# Side Chains at a Helical Interface: A Minibinder against a Four-Helix Bundle Protein

A tyrosine on the last helix of the target gives this binding site its character: a broad aromatic ring with a polar hydroxyl at its edge, offering a binder both a surface to pack on and a group to hydrogen-bond with. The target is a four-helix bundle protein from Bacteroidota, and the chain shown may be one domain of a longer protein. The binder is a minibinder of 65 residues. Everything said here about structure and binding is computed, not measured, and whether any of these designs really binds is unknown.

Target sequence: MAEENSIYSKPVYNLEERTYRFAKNVRIYIKKLPQTLANIEDAKQLIKSSGSVGANYIEANEALGKKDFAMRVKISRKEAKESAYFLKLIYETNPKEFEKEGIELYNDAVQLKKYCHQLLKSQNSNL

Starting design: DDEERRATLAKLEKYSQEDSPNRAVAKAYLEALKATDPDTEEGFKLLQKAMEQVVIIEVDKEARQ

Modelled complex:
């Protein structure tokens, strides 16, 4: 029997799943970091912002109109930008062994921001 | 919003004819949009999901360049 694995479930056709996976991977990354004062404080901010990307996108999907949808997507975009900021702070101030995964997560946050931005453009919303 | 629907349908039609992993999903949304009354809450939600799918396809294509 062929294994049902992450490759088979890989087509990520909705942003709710995409944002959840981002938040999950951030938490896994944070667990690996040295417990310095800076890392503890930056991790608190990153946990909040990375979770908020998906939480606000869930709210966008429940929107009752175009204006409410755009408001929620703008918040998700803001939280994705904030996540990228803290990821960069973390991977640039920690030992090199944490850099590759940090950059990958940073790029993921940037990609989430781009999805949100493009969603706003496609709805002719104020960017 | 009639412009948004028309543009979305056109993009889905384009992507449903491409030889790519997105073909089946684009085709499914294209048919669902055509079958759904756009003046209903169901139609509004379906259009939003279809636009999301188009955005994913297009942003992912740009990222590969």
């Amino acid at each position: 029997m062929a294994e049902e694995n992450s490759i088979y479930s890989k087509p990520v056709y909705n942003l709710e799943e995409r944002t959840y996976r981002f938040a999950k991977n951030v938490r896994i990354y944070i667990k690996k970091l040295p417990q310095t004062l800076a890392n503890i404080e930056d991790a608190k901010q990153l946990i909040k912002s990375s979770g908020s990307v998906g939480a606000n996108y869930i709210e966008a999907n429940e929107a009752l109109g175009k204006k409410d949808f755009a408001m929620r997507v703008k918040i998700s975009r803001k939280e994705a930008k904030e996540s990228a900021y803290f990821l960069k702070l973390i991977y640039e101030t920690n030992p090199k062994e944490f850099e590759k995964e940090g950059i990958e997560l940073y790029n993921d946050a940037v990609q989430l921001k781009k999805y949100c931005h493009q969603l706003l453009k496609s709805q002719n919303s104020n960017l | 919003d009639d412009e948004e629907r028309r543009a979305t349908l056109a993009k889905l039609e384009k992507y449903s004819q491409e030889d790519s992993p997105n073909r089946a999903v684009a085709k499914a949304y294209l048919e669902a949009l055509k079958a759904t009354d756009p003046d209903t809450e169901e139609g509004f939600k379906l259009l939003q999901k279809a636009m999301e799918q188009v955005v994913i396809i297009e942003v992912d294509k740009e990222a590969r360049q």

The tyrosine is Tyr115 of the target. In the starting design, the binder's third helix supplies nearly the whole interface. Its Val55, Val59 and Asp60 meet Tyr115, while Glu52 and Ile56 reach the target's Asn14 and Leu15. Nearer the start of that helix, Phe44, Lys45, Gln48 and Met51 face the target's 61–65 stretch and its Ser122 and Gln123. From the binder's first helix, Glu4 forms a salt bridge with the target's Lys66. The variants below are each built on the best design so far, which at first is the starting design.

## 1. Ile56 to Ala

Ile56, on the binder's third helix, packs against the target's Asn14 and Leu15. The change to Ala keeps the residue nonpolar but removes most of its side chain.

Following Ile56 to Ala, the target is predicted to be bound worse than by the best design so far, which is kept. The model gives no reliable placement for Ala56, so its contacts cannot be read. The likely reason is lost nonpolar surface against Leu15.

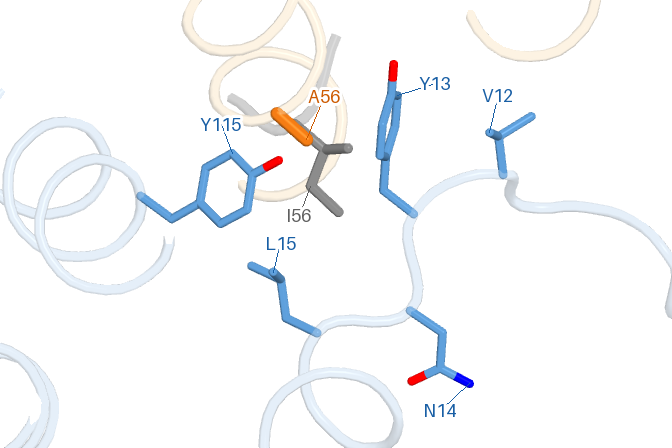
Ile56 to Ala on the binder, with the old side chain in gray, the new one in orange and the target's Val12, Tyr13, Asn14, Leu15 and Tyr115 in blue. In every panel, a dashed line is a polar contact in that particular model; the text counts only contacts that most of the models share.

## 2. Val55 to Ile

Val55 sits one position before Ile56 and packs on the target's Tyr115, Gln118 and Leu119. Ile is also branched and nonpolar, but slightly larger.

The model says that Val55 to Ile weakens the interface with the target, and the change is dropped. Where Ile55 settles is uncertain. A plausible reading is that this spot has little room for extra bulk.

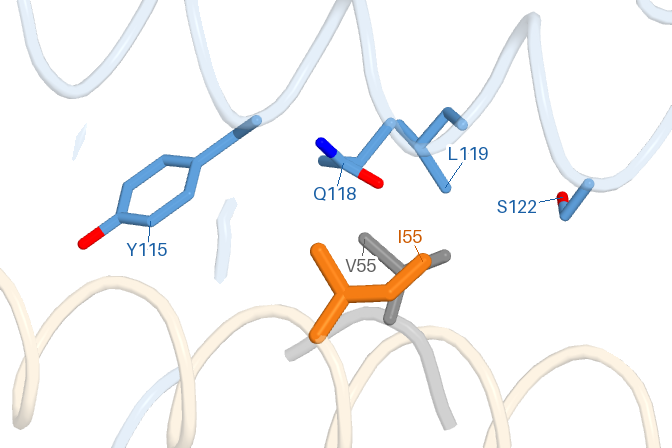
Val55 to Ile on the binder, beside the target's Tyr115, Gln118, Leu119 and Ser122.

## 3. Val25 to Trp and Glu52 to Met

Val25, on the binder's second helix, has no lasting contact with the target. Glu52, on the third, is busy: it packs on the target's Asn14, Leu15 and Tyr57, and hydrogen-bonds to Tyr57 and to the backbone of Leu15. The variant makes Val25 a Trp and Glu52 a Met.

With both changes, this binder is predicted to bind the target more loosely, and neither is carried forward. Neither new side chain is placed with confidence. Met cannot replace the hydrogen bonds of Glu52, which may explain the loss, though the share due to Trp25 is unknown.

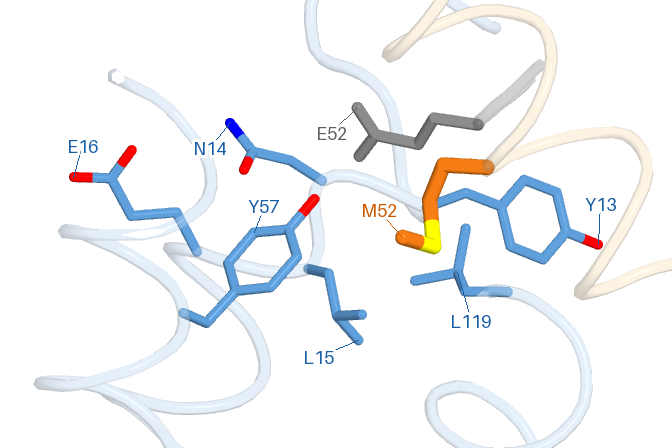
Glu52 to Met on the binder, with the target's Tyr13, Asn14, Leu15, Glu16, Tyr57 and Leu119.

## 4. Phe44 to Leu and Lys45 to Arg

These neighbors open the binder's third helix. Phe44 packs on the target's Gly65, and Lys45 hydrogen-bonds to the backbone of Asn61 and Ala63. Phe44 becomes Leu and Lys45 becomes Arg.

The pair is predicted to have about no effect on binding, and the best design so far stays unchanged. Neither Leu44 nor Arg45 holds a steady contact. Elsewhere, the binder's Gln48 gains a hydrogen bond to the target's Asn61, while Met51 no longer packs on Gln123. Perhaps the swaps are tolerated because each keeps the general character of its position, one nonpolar and one positively charged.

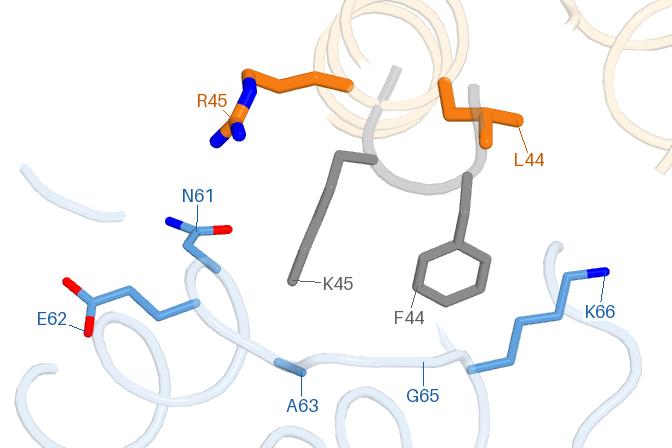
Phe44 to Leu and Lys45 to Arg on the binder, near the target's Asn61, Glu62, Ala63, Gly65 and Lys66.

## 5. Gln48 to Val and Val59 to Met

Gln48 hydrogen-bonds to the target's Gln123. Val59, three helical turns further on, packs on the target's Lys114, Tyr115 and Gln118. The variant turns Gln48 into Val and Val59 into Met.

Following these two changes, the target is predicted to be bound worse than by the best design so far, which remains in place. The modelled positions of both new residues are unreliable. Val48 has no side-chain group for hydrogen bonding, a possible cause, but the pair leaves its weight against that of Met59 unsettled.

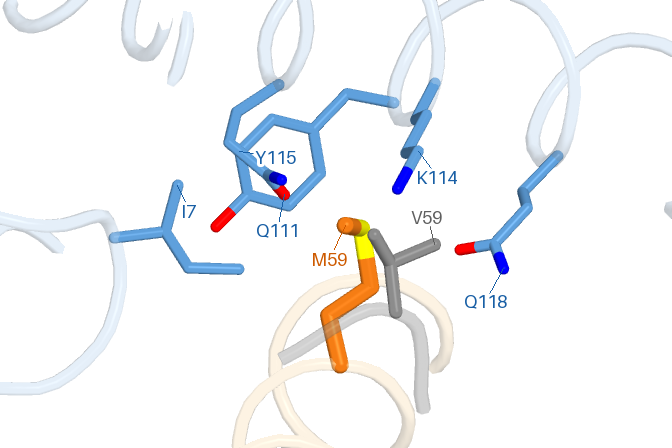
Val59 to Met on the binder, facing the target's Ile7, Gln111, Lys114, Tyr115 and Gln118.

## 6. Phe44 to His and Glu52 to Lys

Phe44 still rests on the target's Gly65, and Glu52 still packs on Asn14, Leu15 and Tyr57 while hydrogen-bonding to Tyr57 and the Leu15 backbone. Here Phe44 becomes His and Glu52 becomes Lys.

The model says this pair greatly weakens the interface with the target, so both changes are discarded. It places neither new side chain dependably. Lys reverses the charge at position 52, which probably disrupts the role Glu plays there; any contribution from His44 cannot be separated.

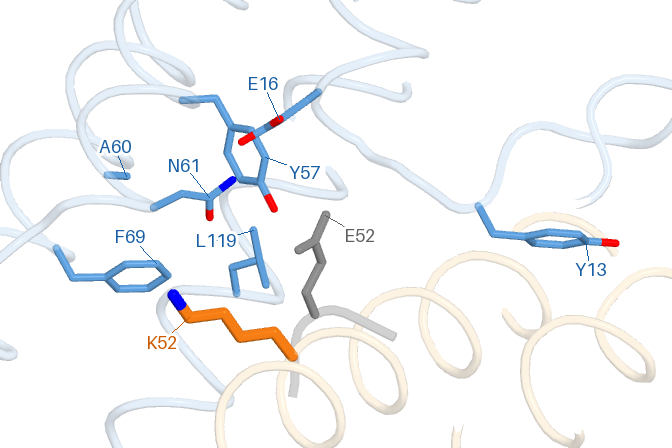
Glu52 to Lys on the binder, with the target's Tyr13, Glu16, Tyr57, Ala60, Asn61, Phe69 and Leu119.

## 7. Gln48 to Arg

Gln48, midway along the contact face of the binder's third helix, makes its hydrogen bond to the target's Gln123. Arg is longer and carries a positive charge.

On this binder, Gln48 to Arg is predicted to bind the target far more tightly. The variant becomes the best design so far, and Arg48 is carried forward. Arg48 now hydrogen-bonds to the backbone of the target's Ala63 and packs on Phe69. Its greater length likely lets one side chain serve both a polar and an aromatic partner.

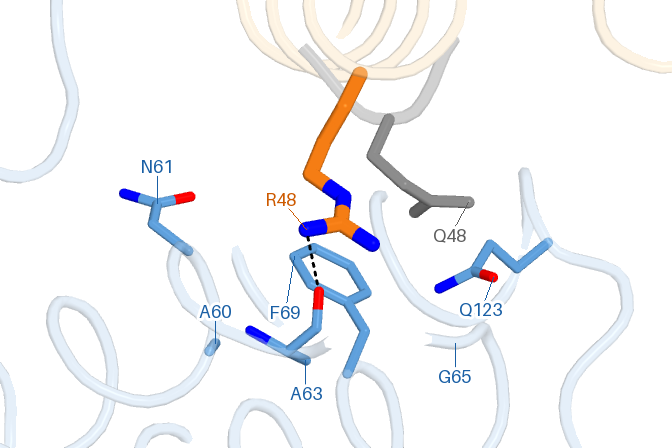
Gln48 to Arg on the binder, with the target's Ala60, Asn61, Ala63, Gly65, Phe69 and Gln123.

## 8. Glu4 to Lys and Ile56 to Met

Glu4 holds its salt bridge with the target's Lys66, and Ile56 packs on the target's Asn14 and Leu15. Glu4 becomes Lys and Ile56 becomes Met.

Together, the changes are predicted to weaken binding severely, and the design with Arg48 stays the best so far. Lys4 only grazes the target's Ser122 and Gln123. Met56 does find contacts, with Tyr13, Leu15 and Tyr115, but the binder's Asp60 loses its salt bridge with the target's Arg18 and packs on Tyr115 instead. Losing the attraction between Glu4 and Lys66 may contribute, though Met56 could matter as much.

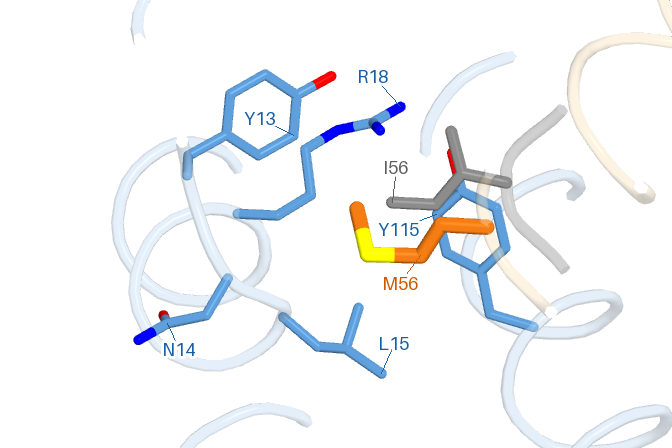
Ile56 to Met on the binder, near the target's Tyr13, Asn14, Leu15, Arg18 and Tyr115.

## 9. Val59 to Leu and Asp60 to Trp

Val59 packs on the target's Lys114, Tyr115 and Gln118. Next to it, Asp60 forms a salt bridge with Arg18 and a hydrogen bond to Tyr115. The variant puts Leu at 59 and Trp at 60.

Following this double change, the target is predicted to be bound far worse than by the best design so far, and neither residue is kept. No firm position emerges for either one. Trp has no charge with which to answer Arg18, a likely part of the trouble, but Leu59 is not cleared of blame.

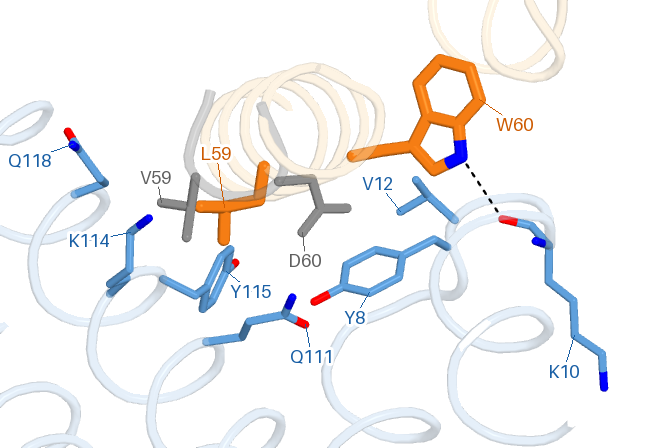
Val59 to Leu and Asp60 to Trp on the binder, with the target's Tyr8, Lys10, Val12, Gln111, Lys114, Tyr115 and Gln118.

## 10. Val59 to Ala

This variant changes position 59 alone. Val59 has the same three partners, Lys114, Tyr115 and Gln118 of the target, and Ala offers them a much smaller nonpolar side chain.

The model says Val59 to Ala greatly weakens the interface with the target, and Val59 is retained. Ala59 has no trustworthy pose. Lost packing surface is the simplest explanation, and with nothing else changed, the predicted loss belongs to this position.

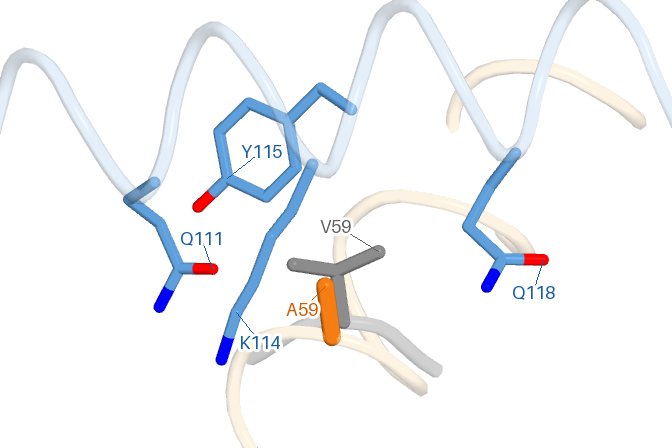
Val59 to Ala on the binder, against the target's Gln111, Lys114, Tyr115 and Gln118.

## 11. Tyr29 to Ile

Tyr29 lies on the binder's second helix and has no lasting contact with the target. Ile replaces its aromatic ring and hydroxyl with a smaller, wholly nonpolar side chain.

On this binder, Tyr29 to Ile is predicted to bind the target more loosely, and Tyr29 stays. Ile29 makes no steady contact either, so the interface does not explain the result.

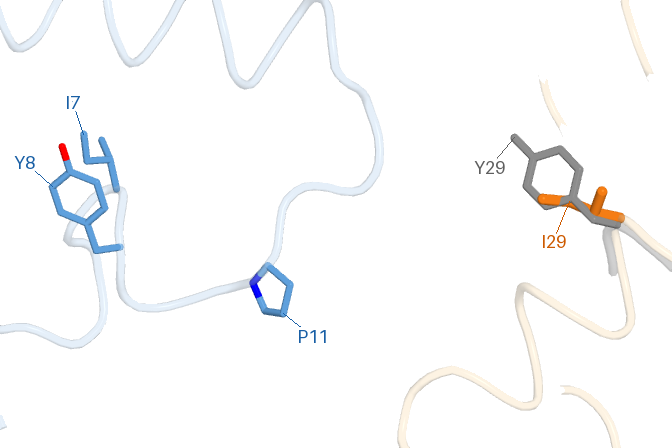
Tyr29 to Ile on the binder, with the target's Ile7, Tyr8 and Pro11.

## 12. Gln53 to Phe and Val55 to Thr

Gln53, on the binder's third helix, just brushes the target's Tyr13. Val55 packs on Tyr115, Gln118 and Leu119. Gln53 becomes Phe, and Val55 becomes Thr, which is similar in size but carries a hydroxyl.

The two changes are predicted to improve binding, and both are carried forward in a new best design so far. Phe53 now packs on Tyr13, and Thr55 keeps all three of Val55's partners. The binder also shifts on the target: its Asn22 hydrogen-bonds to and packs on Tyr13, Val25 packs there too, and Arg48 gives up its hydrogen bond to the Ala63 backbone. An aromatic residue beside Tyr13 is a plausible source of the gain, but the changes are not tested apart.

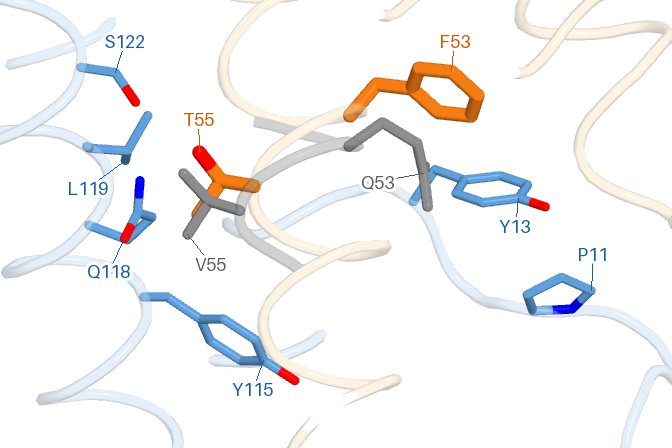
Gln53 to Phe and Val55 to Thr on the binder, with the target's Pro11, Tyr13, Tyr115, Gln118, Leu119 and Ser122.

## 13. Thr55 to Tyr

Thr55 packs on the target's Tyr115, Gln118 and Leu119. Tyr keeps a hydroxyl but adds a whole aromatic ring.

Following Thr55 to Tyr, the target is predicted to be bound far worse than by the best design so far, so Thr55 remains. The model cannot settle Tyr55 with confidence. Its size is the likely problem at a position already closely surrounded.

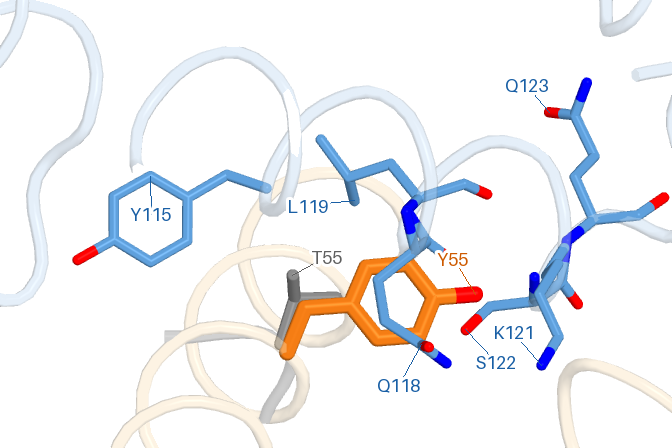
Thr55 to Tyr on the binder, laid onto the earlier design's pose, with the target's Tyr115, Gln118, Leu119, Lys121, Ser122 and Gln123.

## 14. Phe44 to Trp

In the current best design, Phe44 packs on the target's Leu64, Gly65 and Lys66. Trp is also aromatic, but larger.

The model says Phe44 to Trp greatly weakens the interface with the target, and the change is rejected. Trp44 keeps Gly65 and Lys66 but loses Leu64. Around it, the binder's Glu41 also leaves Leu64 and Lys45 loses its salt bridge with Glu62, while Glu4 gains packing on Gln123 and Arg48 is no longer crowded by the like charge of Lys66. The larger ring system perhaps disturbs its neighbors more than it helps them.

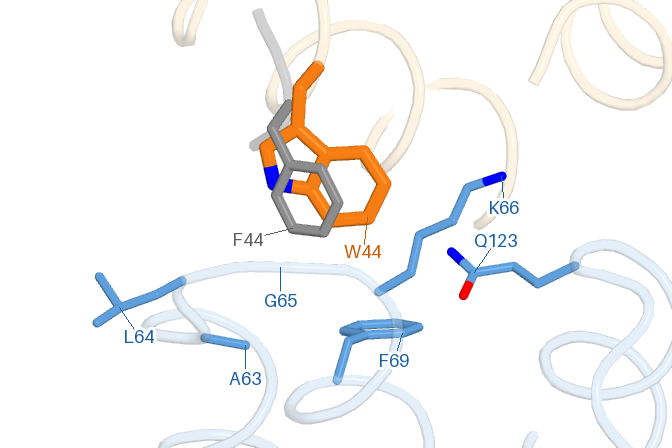
Phe44 to Trp on the binder, beside the target's Ala63, Leu64, Gly65, Lys66, Phe69 and Gln123.

## 15. Ile56 to Leu

Ile56 now packs on the target's Tyr13, Asn14 and Leu15. Leu has the same number of atoms and is just as nonpolar, but it branches further from the backbone.

On this binder, Ile56 to Leu is predicted to bind the target far more loosely, and Ile56 is kept. Leu56 has no dependable placement. Since size and polarity barely change, side-chain shape is the probable cause.

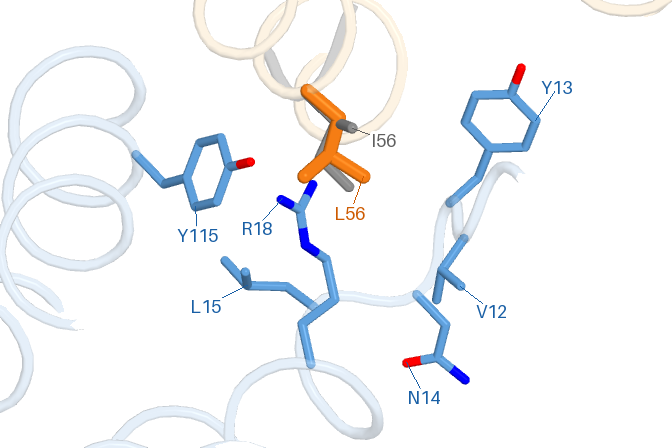
Ile56 to Leu on the binder, near the target's Val12, Tyr13, Asn14, Leu15, Arg18 and Tyr115.

## 16. Glu3 to Gln

Glu3, on the binder's first helix, has no steady contact with the target. Gln is nearly the same size but uncharged.

This change is predicted to have about no effect on binding, and it is not adopted. Gln3 brushes the target's Asn124; elsewhere, the binder's Val59 adds packing on Gln111, and Arg48 moves out of the range of Lys66's like charge. With no partner for Glu3 to lose, a neutral result is unsurprising.

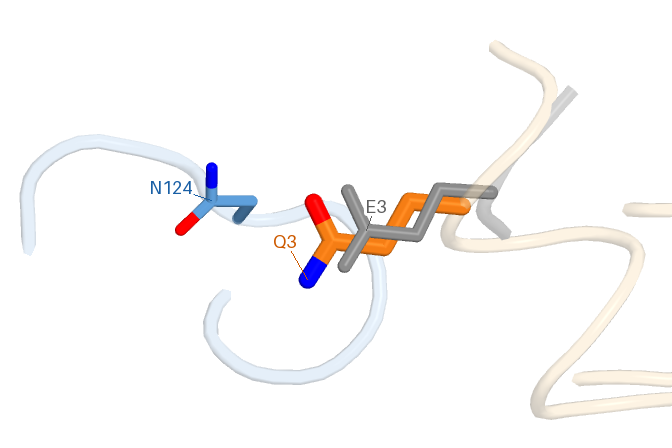
Glu3 to Gln on the binder, with the target's Asn124.

## 17. Val25 to Leu and Glu52 to Val

Val25 now packs on the target's Tyr13. Glu52 keeps its packing on Asn14, Leu15 and Tyr57 and its hydrogen bonds to Tyr57 and the Leu15 backbone. Val25 becomes Leu, and Glu52 becomes Val.

Following the pair, the target is predicted to be bound far worse than by the best design so far, which stands. Leu25 still packs on Tyr13. Val52 packs on Leu15 and Leu119 but has lost the hydrogen bonds, the likeliest cause. Arg48 gains hydrogen bonds to the backbone of Ala60, Asn61 and Ala63, yet gives up its bond to Gln123, and no longer sits near Lys66; Phe44 also stops packing on Lys66.

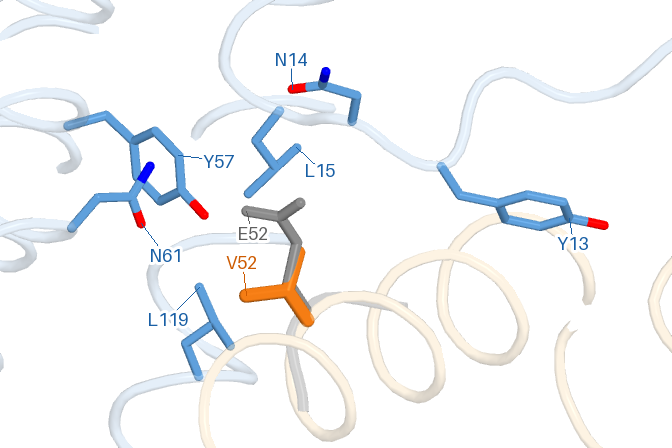
Glu52 to Val on the binder, with the target's Tyr13, Asn14, Leu15, Tyr57, Asn61 and Leu119.

## 18. Lys49 to Tyr and Asp60 to Ser

Lys49 only skims the target's Asn14 and Asn61. Asp60 does far more: a salt bridge with Arg18, hydrogen bonds to Gln111 and Tyr115, and packing on Tyr115. The variant makes Lys49 a Tyr and Asp60 a Ser.

The model says the two changes greatly weaken the interface with the target, and neither is accepted. Both new side chains are placed without confidence. Ser lacks the charge that pairs with Arg18, which may account for much of the loss, although Tyr49 could share in it.

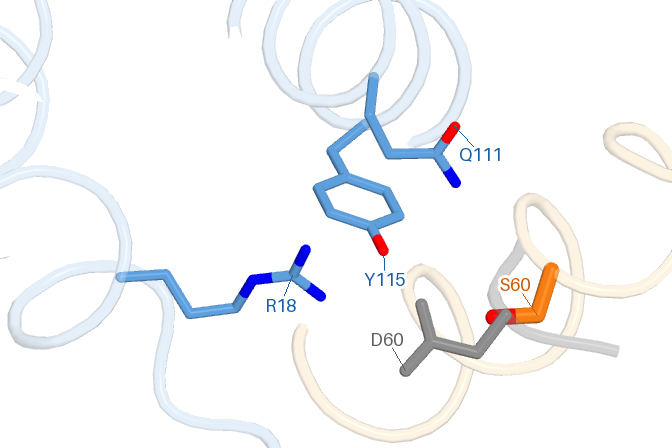
Asp60 to Ser on the binder, facing the target's Arg18, Gln111 and Tyr115.

## The best design overall

The best design is the one that carries Gln48 to Arg, Gln53 to Phe and Val55 to Thr. It is predicted to bind far better than the starting design, through an interface the model places with confidence.

Final design: DDEERRATLAKLEKYSQEDSPNRAVAKAYLEALKATDPDTEEGFKLLRKAMEFVTIIEVDKEARQ

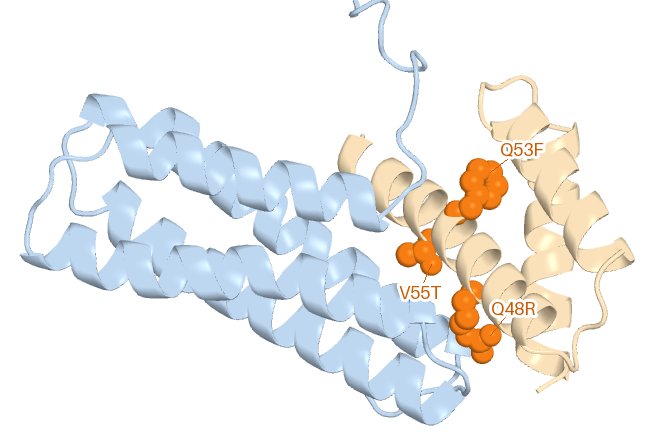
The whole final complex, with the target in pale blue, the binder in pale orange and the side chains that differ from the start as orange spheres.

## What this target wants from a binder

The predictions favor a binder helix that sets compact nonpolar side chains against Tyr115 and Leu15 of the target, with charged residues placed among them. At binder position 59, Val is favored: Ala alone is predicted to be far worse, and Met and Leu also fare badly, though each comes with a second change. Position 56 favors Ile, since Ala and Leu each weaken predicted binding on their own. Position 55 wants something small, either Val or Thr; Ile is already too much in the model, and Tyr is far worse.

The polar positions are just as particular. Glu52 serves Tyr57 and the Leu15 backbone, and every variant that replaces it with Met, Lys or Val is predicted to lose, always alongside another change. Asp60 answers Arg18 and Tyr115, and both variants without it do much worse, again in pairs. Glu4 suits Lys66, although its reversal to Lys is tested only together with a change at Ile56. The clearest gain from a single change is Arg48, whose long, charged side chain can reach polar groups and Phe69, even with Lys66 close by.

Tyr13 appears to welcome an aromatic partner such as Phe53, but that benefit is not separated from Thr55. At position 44, Phe is a sound choice and Trp is predicted to be far worse, while Leu is tolerated beside Arg45. What the predictions advise against is extra bulk at positions 44 and 55, trimming at 56 and 59, and the loss of a charge that has a partner on the target. Tyr29 adds a last caution: a residue with no steady contact can still matter, for reasons the interface does not show.